The surface this antibody covers on its target, a bacterial DinB-like domain-containing protein, centres on a helix face that runs from hydrophobic side chains to an acidic end. On one side lies a second helical stretch, and on the other the proline-bearing C-terminal loop.

Target sequence: MNAVEAIKNSLAVSDMIWQSYVDDLSDEDFFKRPAENVNHIAWQLGHLIASEHQIIDGVCPGAMPELPEGFARKHSTETAGTDDSAAFLTKSQYVQLAQQQRQATLDALAGLSETDLDKPGPEGMEQIAPTVGATFSMQAAHYLMHAGQWVVLRRTLGKPPLF

Starting Fv: VH: EVQLVQSGAEVKKPGESLKISCKGSGYQFEVGPAGWVRQMPGKGLEWMGIIMIVFDETRYSPSFQGQVTISADKSISTAYLQWSSLKASDTAMYYCARYSIAMRAFNFWGQGTLVTVSS VL: DIVMTQSPDSLAVSLGERATINCKSSQSLYSEDDGINYLAWYQQKPGQPPKLLIYWASTRESGVPDRFSGSGSGTDFTLTISSLQAEDVAVYYCQQTLEYPLTFGQGTKVEIK

All structures and binding effects here come from prediction, not from laboratory measurement. HC and LC mark the binder's heavy and light chains, each numbered sequentially, and residues without a chain label belong to the target.

At the start, HC Val31, HC Val54, HC Phe55 and HC Ile101 gather around Met16. HC Gln28 hydrogen-bonds to Asp15 and Gln19, and HC Ser100 to Asp23, while the light chain rests against Pro160.

## Variant 1: HC Val31

Serine in place of HC Val31 is likely a setback. The valine, in CDR-H1, lies against Asp15, Met16 and Gln19, whereas the serine variant cannot be placed reliably on the target. A small hydroxyl group probably substitutes poorly for that nonpolar cover.

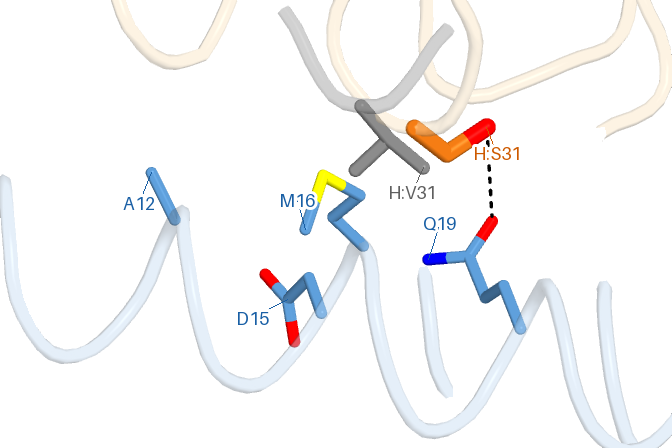
Serine (orange, the new side chain) in place of HC Val31 (gray, the old), with target residues Ala12, Asp15, Met16 and Gln19 in blue. Here and below, any dashes link polar atoms that lie close in one sampled model; only those that persist from model to model count as bonds in the text.

## Variant 2: HC Val54 and LC Tyr38

With threonine in place of HC Val54 and valine in place of LC Tyr38, we'd expect weaker binding than the incumbent's, still the starting design. HC Val54 in CDR-H2 contacts Ala12, Val13 and Met16, and LC Tyr38 grazes Pro160. No dependable pose emerges. Threonine may be too polar for the hydrophobic patch, though either mutation could be responsible.

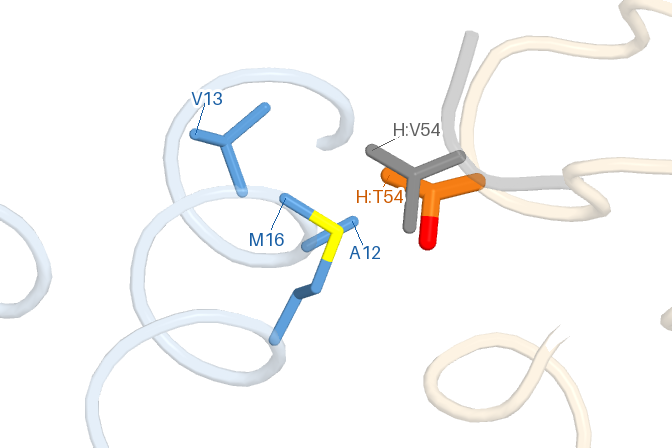
Threonine in place of HC Val54, with Ala12, Val13 and Met16.

## Variant 3: HC Tyr27 and LC Ile36

For alanine in place of HC Tyr27 and tyrosine in place of LC Ile36, the predicted verdict is a large loss. HC Tyr27 only brushes Gln99, while LC Ile36 in CDR-L1 sits against Pro160. The variant's placement is uncertain, so crowding at the proline and lost support for CDR-H1 are both only possibilities.

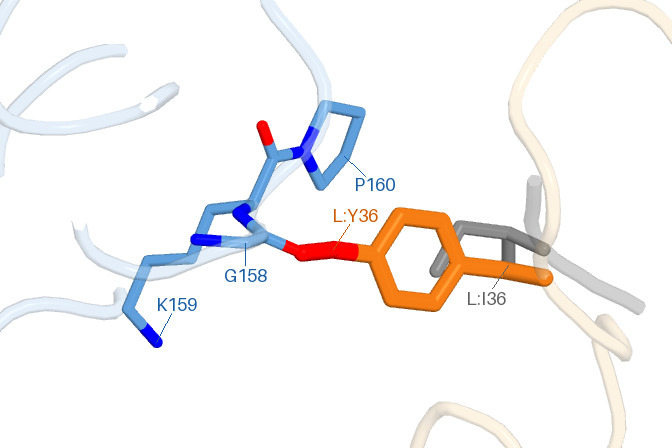
Tyrosine in place of LC Ile36, with Gly158, Lys159 and Pro160.

## Variant 4: HC Tyr27 and LC Leu102

Predicted binding improves with valine in place of HC Tyr27 and phenylalanine in place of LC Leu102. The valine settles against Gln99, which the tyrosine hardly reaches, although HC Gln28 loses its packing against Asp15. LC position 102, in CDR-L3, has no lasting target contact before or after. Neither mutation can be credited alone, and both enter the incumbent.

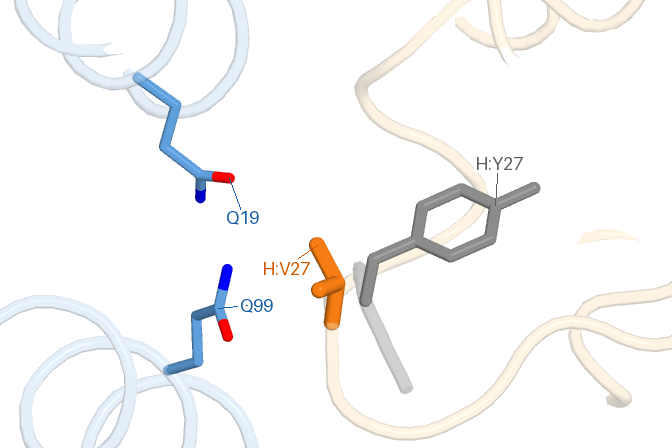
Valine in place of HC Tyr27, with Gln19 and Gln99.

## Variant 5: HC Gly26 and HC Phe55

Valine in place of HC Gly26, with leucine in place of HC Phe55: probably a neutral change. HC position 26 trades a faint touch on Gln99 for packing against Gln103, and HC Arg98 gains a salt bridge to Asp23. However, the leucine gives up phenylalanine's contact with Met16, and HC Gln28 loses its hydrogen bond to Gln19. These changes seem to cancel, and the incumbent stays.

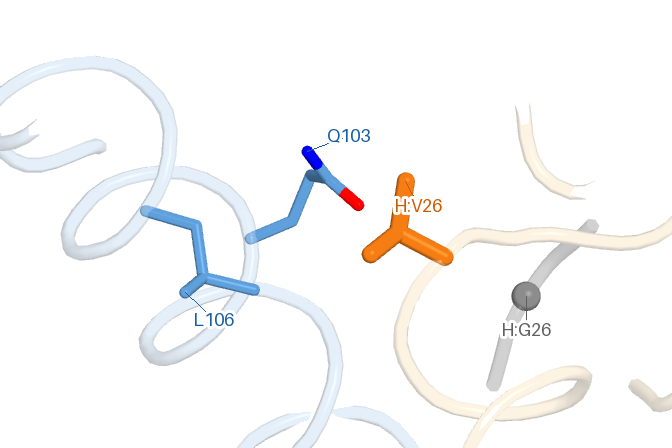
Valine in place of HC Gly26, with Gln103 and Leu106, the old binder laid onto the new pose.

## Variant 6: HC Phe55 and LC Tyr38

Methionine in place of HC Phe55, with serine in place of LC Tyr38, is likely a major setback. Two rings disappear, the first lying on Met16 and the second skimming Pro160, and the pose becomes unreliable. Both variants that replace LC Tyr38 fare poorly, which suggests a supporting role, but neither isolates it.

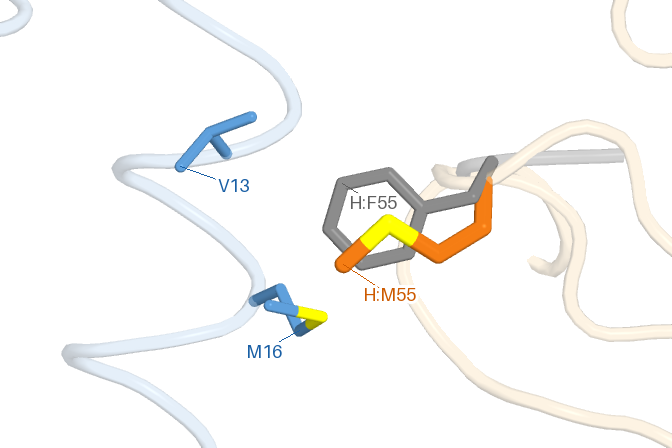
Methionine in place of HC Phe55, with Val13 and Met16.

## Variant 7: HC Gly26 and HC Met103

With proline in place of HC Gly26 and valine in place of HC Met103, we'd expect much weaker binding than the incumbent's. The original residues make only glancing contact, with Gln99 and Asp23 respectively, which does not explain why the variant lacks a convincing pose. Proline and branched valine both restrict the backbone and might distort their loops.

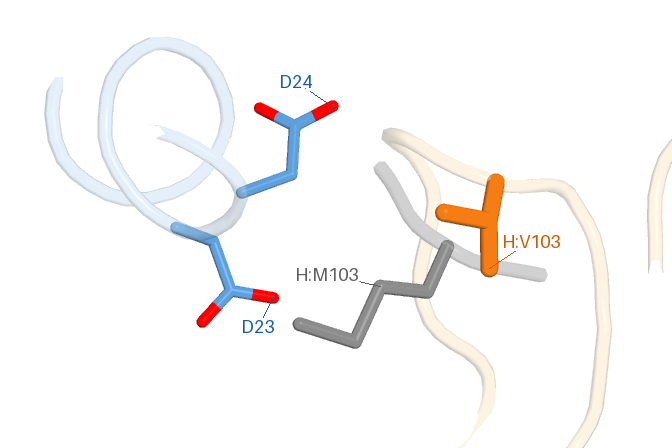
Valine in place of HC Met103, with Asp23 and Asp24.

## Variant 8: HC Tyr99

For tryptophan in place of HC Tyr99, the computed verdict is a gain. Neither side chain touches the target consistently, so direct contacts offer no explanation. The larger ring may brace CDR-H3, whose next residues do meet the target. The mutation is carried forward.

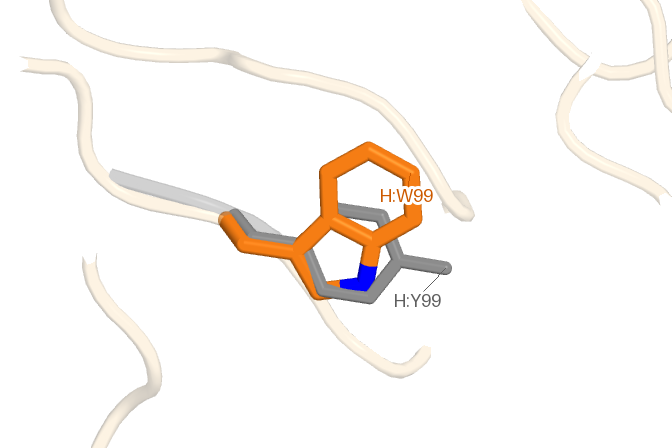
Tryptophan in place of HC Tyr99, with no target residue near enough to draw.

## Variant 9: HC Ile101 and LC Tyr55

Modelled binding is severely impaired by threonine in place of HC Ile101 and methionine in place of LC Tyr55. In the incumbent, the isoleucine nestles among Met16, Ser20 and Phe163, while the framework tyrosine just reaches Asp24. The variant finds no trustworthy placement. Lost hydrophobic contact from CDR-H3 is a plausible cause, though the framework mutation may contribute.

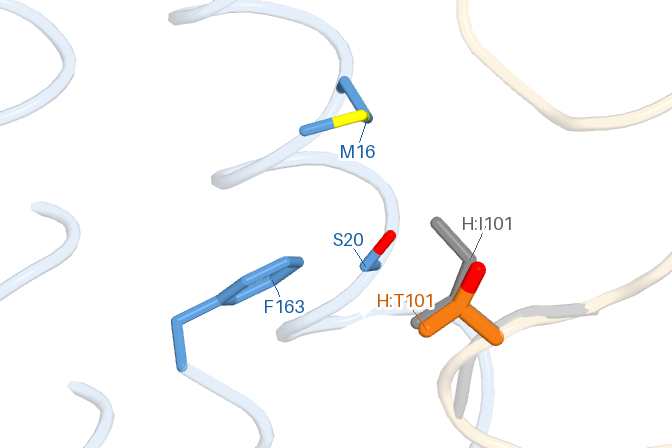
Threonine in place of HC Ile101, with Met16, Ser20 and Phe163, the variant laid onto the earlier pose.

## Variant 10: HC Phe55 and HC Ala102

Tyrosine in place of HC Phe55, with valine in place of HC Ala102, is likely a large setback. The phenylalanine covers Val13 and Met16, and the alanine fits against Asp24 and Leu162. Without a reliable new pose, we can only infer that a hydroxyl at the first site, extra bulk at the second, or both fit badly.

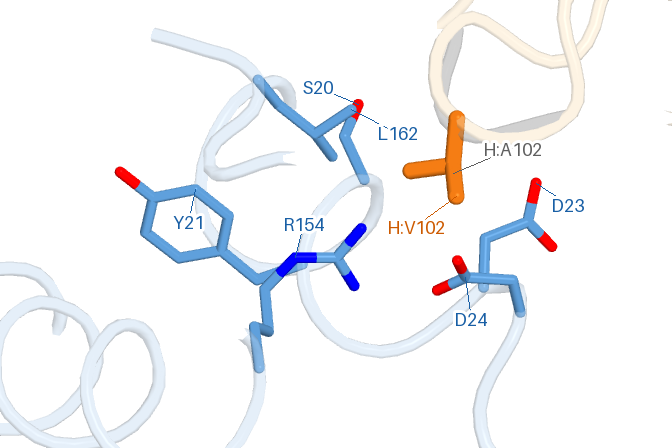
Valine in place of HC Ala102, laid onto the earlier pose, with neighbours including Asp23, Asp24 and Leu162.

## Variant 11: HC Val31

With isoleucine in place of HC Val31, we'd expect far weaker binding than the incumbent's. The valine here rests on Asp15, and one extra carbon leaves the binder without a well-defined placement. Since serine also fares worse, this site appears to need both nonpolar character and a close match in size.

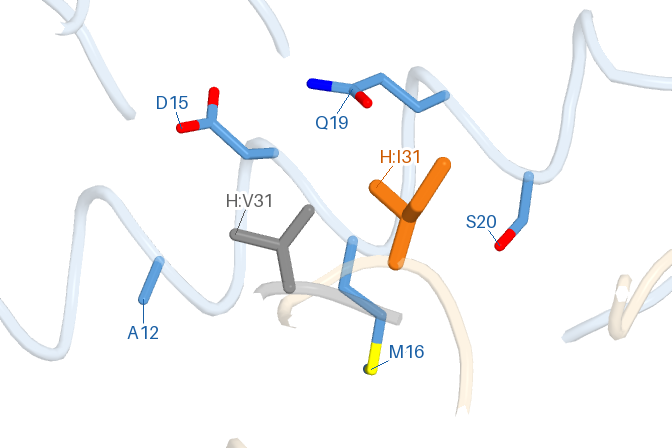
Isoleucine in place of HC Val31, with Ala12, Asp15, Met16, Gln19 and Ser20.

## Variant 12: HC Gly32

For tryptophan in place of HC Gly32, the predicted verdict is a gain. The glycine makes no stable target contact, whereas the indole ring lies against Gln19. Unlike its neighbour, this CDR-H1 position apparently has room for a large side chain that covers more of the helix. The tryptophan joins the incumbent.

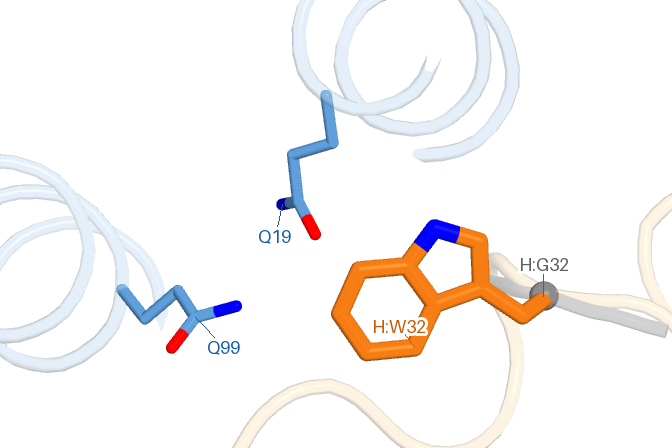
Tryptophan in place of HC Gly32, with Gln19 and Gln99.

## Variant 13: HC Val27 and LC Glu61

Tyrosine in place of HC Val27, with phenylalanine in place of LC Glu61: probably a better binder. The restored tyrosine touches Gln99 more lightly than valine does, and HC Gln28 stops packing against Gln99 and Arg102, but HC Met103 now presses on Asp23. LC position 61, in CDR-L2, has no persistent target contact in either form.

Both mutations are kept. Opposite swaps at HC position 27 each accompany a gain, so the light-chain partners may matter more, although neither is tested alone.

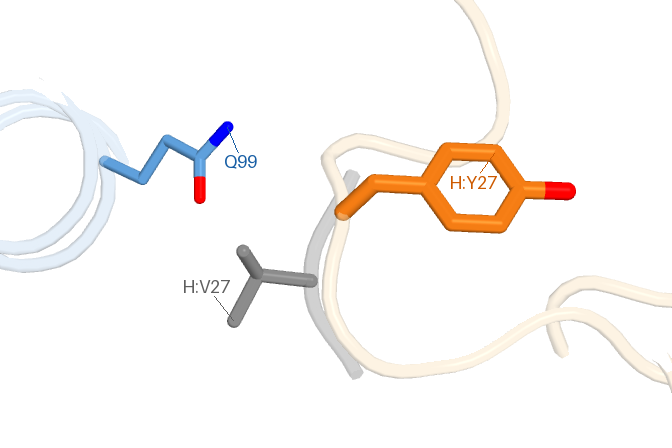
Tyrosine in place of HC Val27, with Gln99, the old binder laid onto the new pose.

## Variant 14: LC Glu32

Serine in place of LC Glu32 is likely a wash. Neither residue engages the target steadily from this CDR-L1 position, so the charge seems to matter little. The incumbent keeps its glutamate.

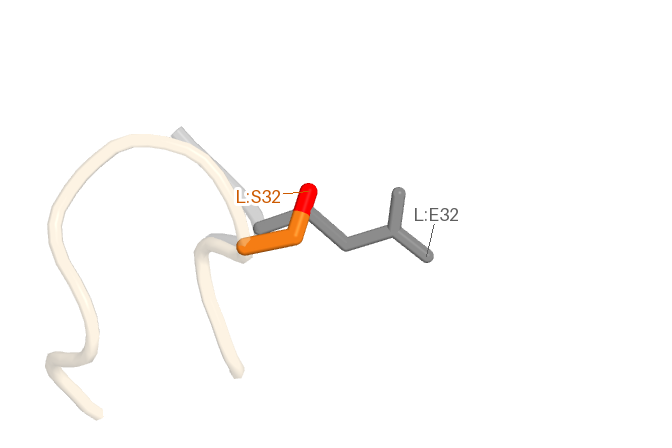
Serine in place of LC Glu32, with no target residue within drawing range.

## Variant 15: HC Glu30

With phenylalanine in place of HC Glu30, we probably have a worse binder. The glutamate skirts Leu106, whereas the ring lies on Ala12, and HC Trp32 gains packing against Gln19. These added contacts do not explain the loss; perhaps the position is exposed enough to prefer a charged residue. The mutation is dropped.

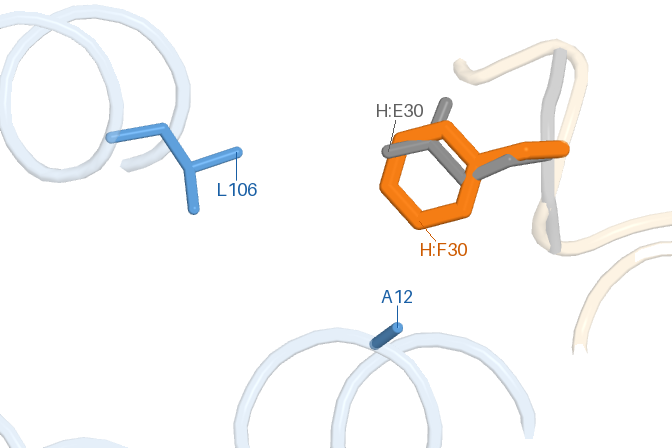
Phenylalanine in place of HC Glu30, with Ala12 and Leu106.

## The overall best design

Variant 13 is the best design, predicted to bind far better than the start and modelled with a confident interface. It differs from the start by HC Trp32, HC Trp99, LC Phe61 and LC Phe102.

Final Fv: VH: EVQLVQSGAEVKKPGESLKISCKGSGYQFEVWPAGWVRQMPGKGLEWMGIIMIVFDETRYSPSFQGQVTISADKSISTAYLQWSSLKASDTAMYYCARWSIAMRAFNFWGQGTLVTVSS VL: DIVMTQSPDSLAVSLGERATINCKSSQSLYSEDDGINYLAWYQQKPGQPPKLLIYWASTRFSGVPDRFSGSGSGTDFTLTISSLQAEDVAVYYCQQTLEYPFTFGQGTKVEIK

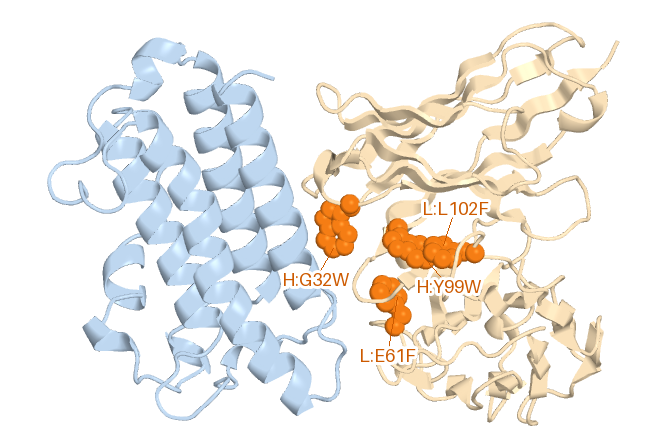
The whole final complex, with the target pale blue, the binder pale orange and side chains that differ from the start as orange spheres.

## What this target wants

The predictions favor nonpolar cover around Met16: valines at HC positions 31 and 54, phenylalanine at HC 55 and isoleucine at HC 101. Along the same helix they favor hydrogen-bonding partners, with HC Gln28 meeting Asp15 and Gln19, and HC Ser100 meeting Asp23. In the final design, HC Trp32 both hydrogen-bonds to Gln19 and leans on Asp23.

Near Asp24, the favored design keeps a small HC Ala102 and a flexible HC Met103, while LC Asp34, LC Ile36 and LC Trp56 surround Pro160. Aromatic residues away from the contact surface may also help, most clearly tryptophan at HC 99.

The predictions argue against a larger or more polar residue at HC 31 and against phenylalanine at HC 30. Less certainly, because the evidence comes from paired mutations, they discourage adding hydroxyls around Met16, stiffening or crowding the heavy-chain loops, and removing LC Tyr38 or LC Tyr55.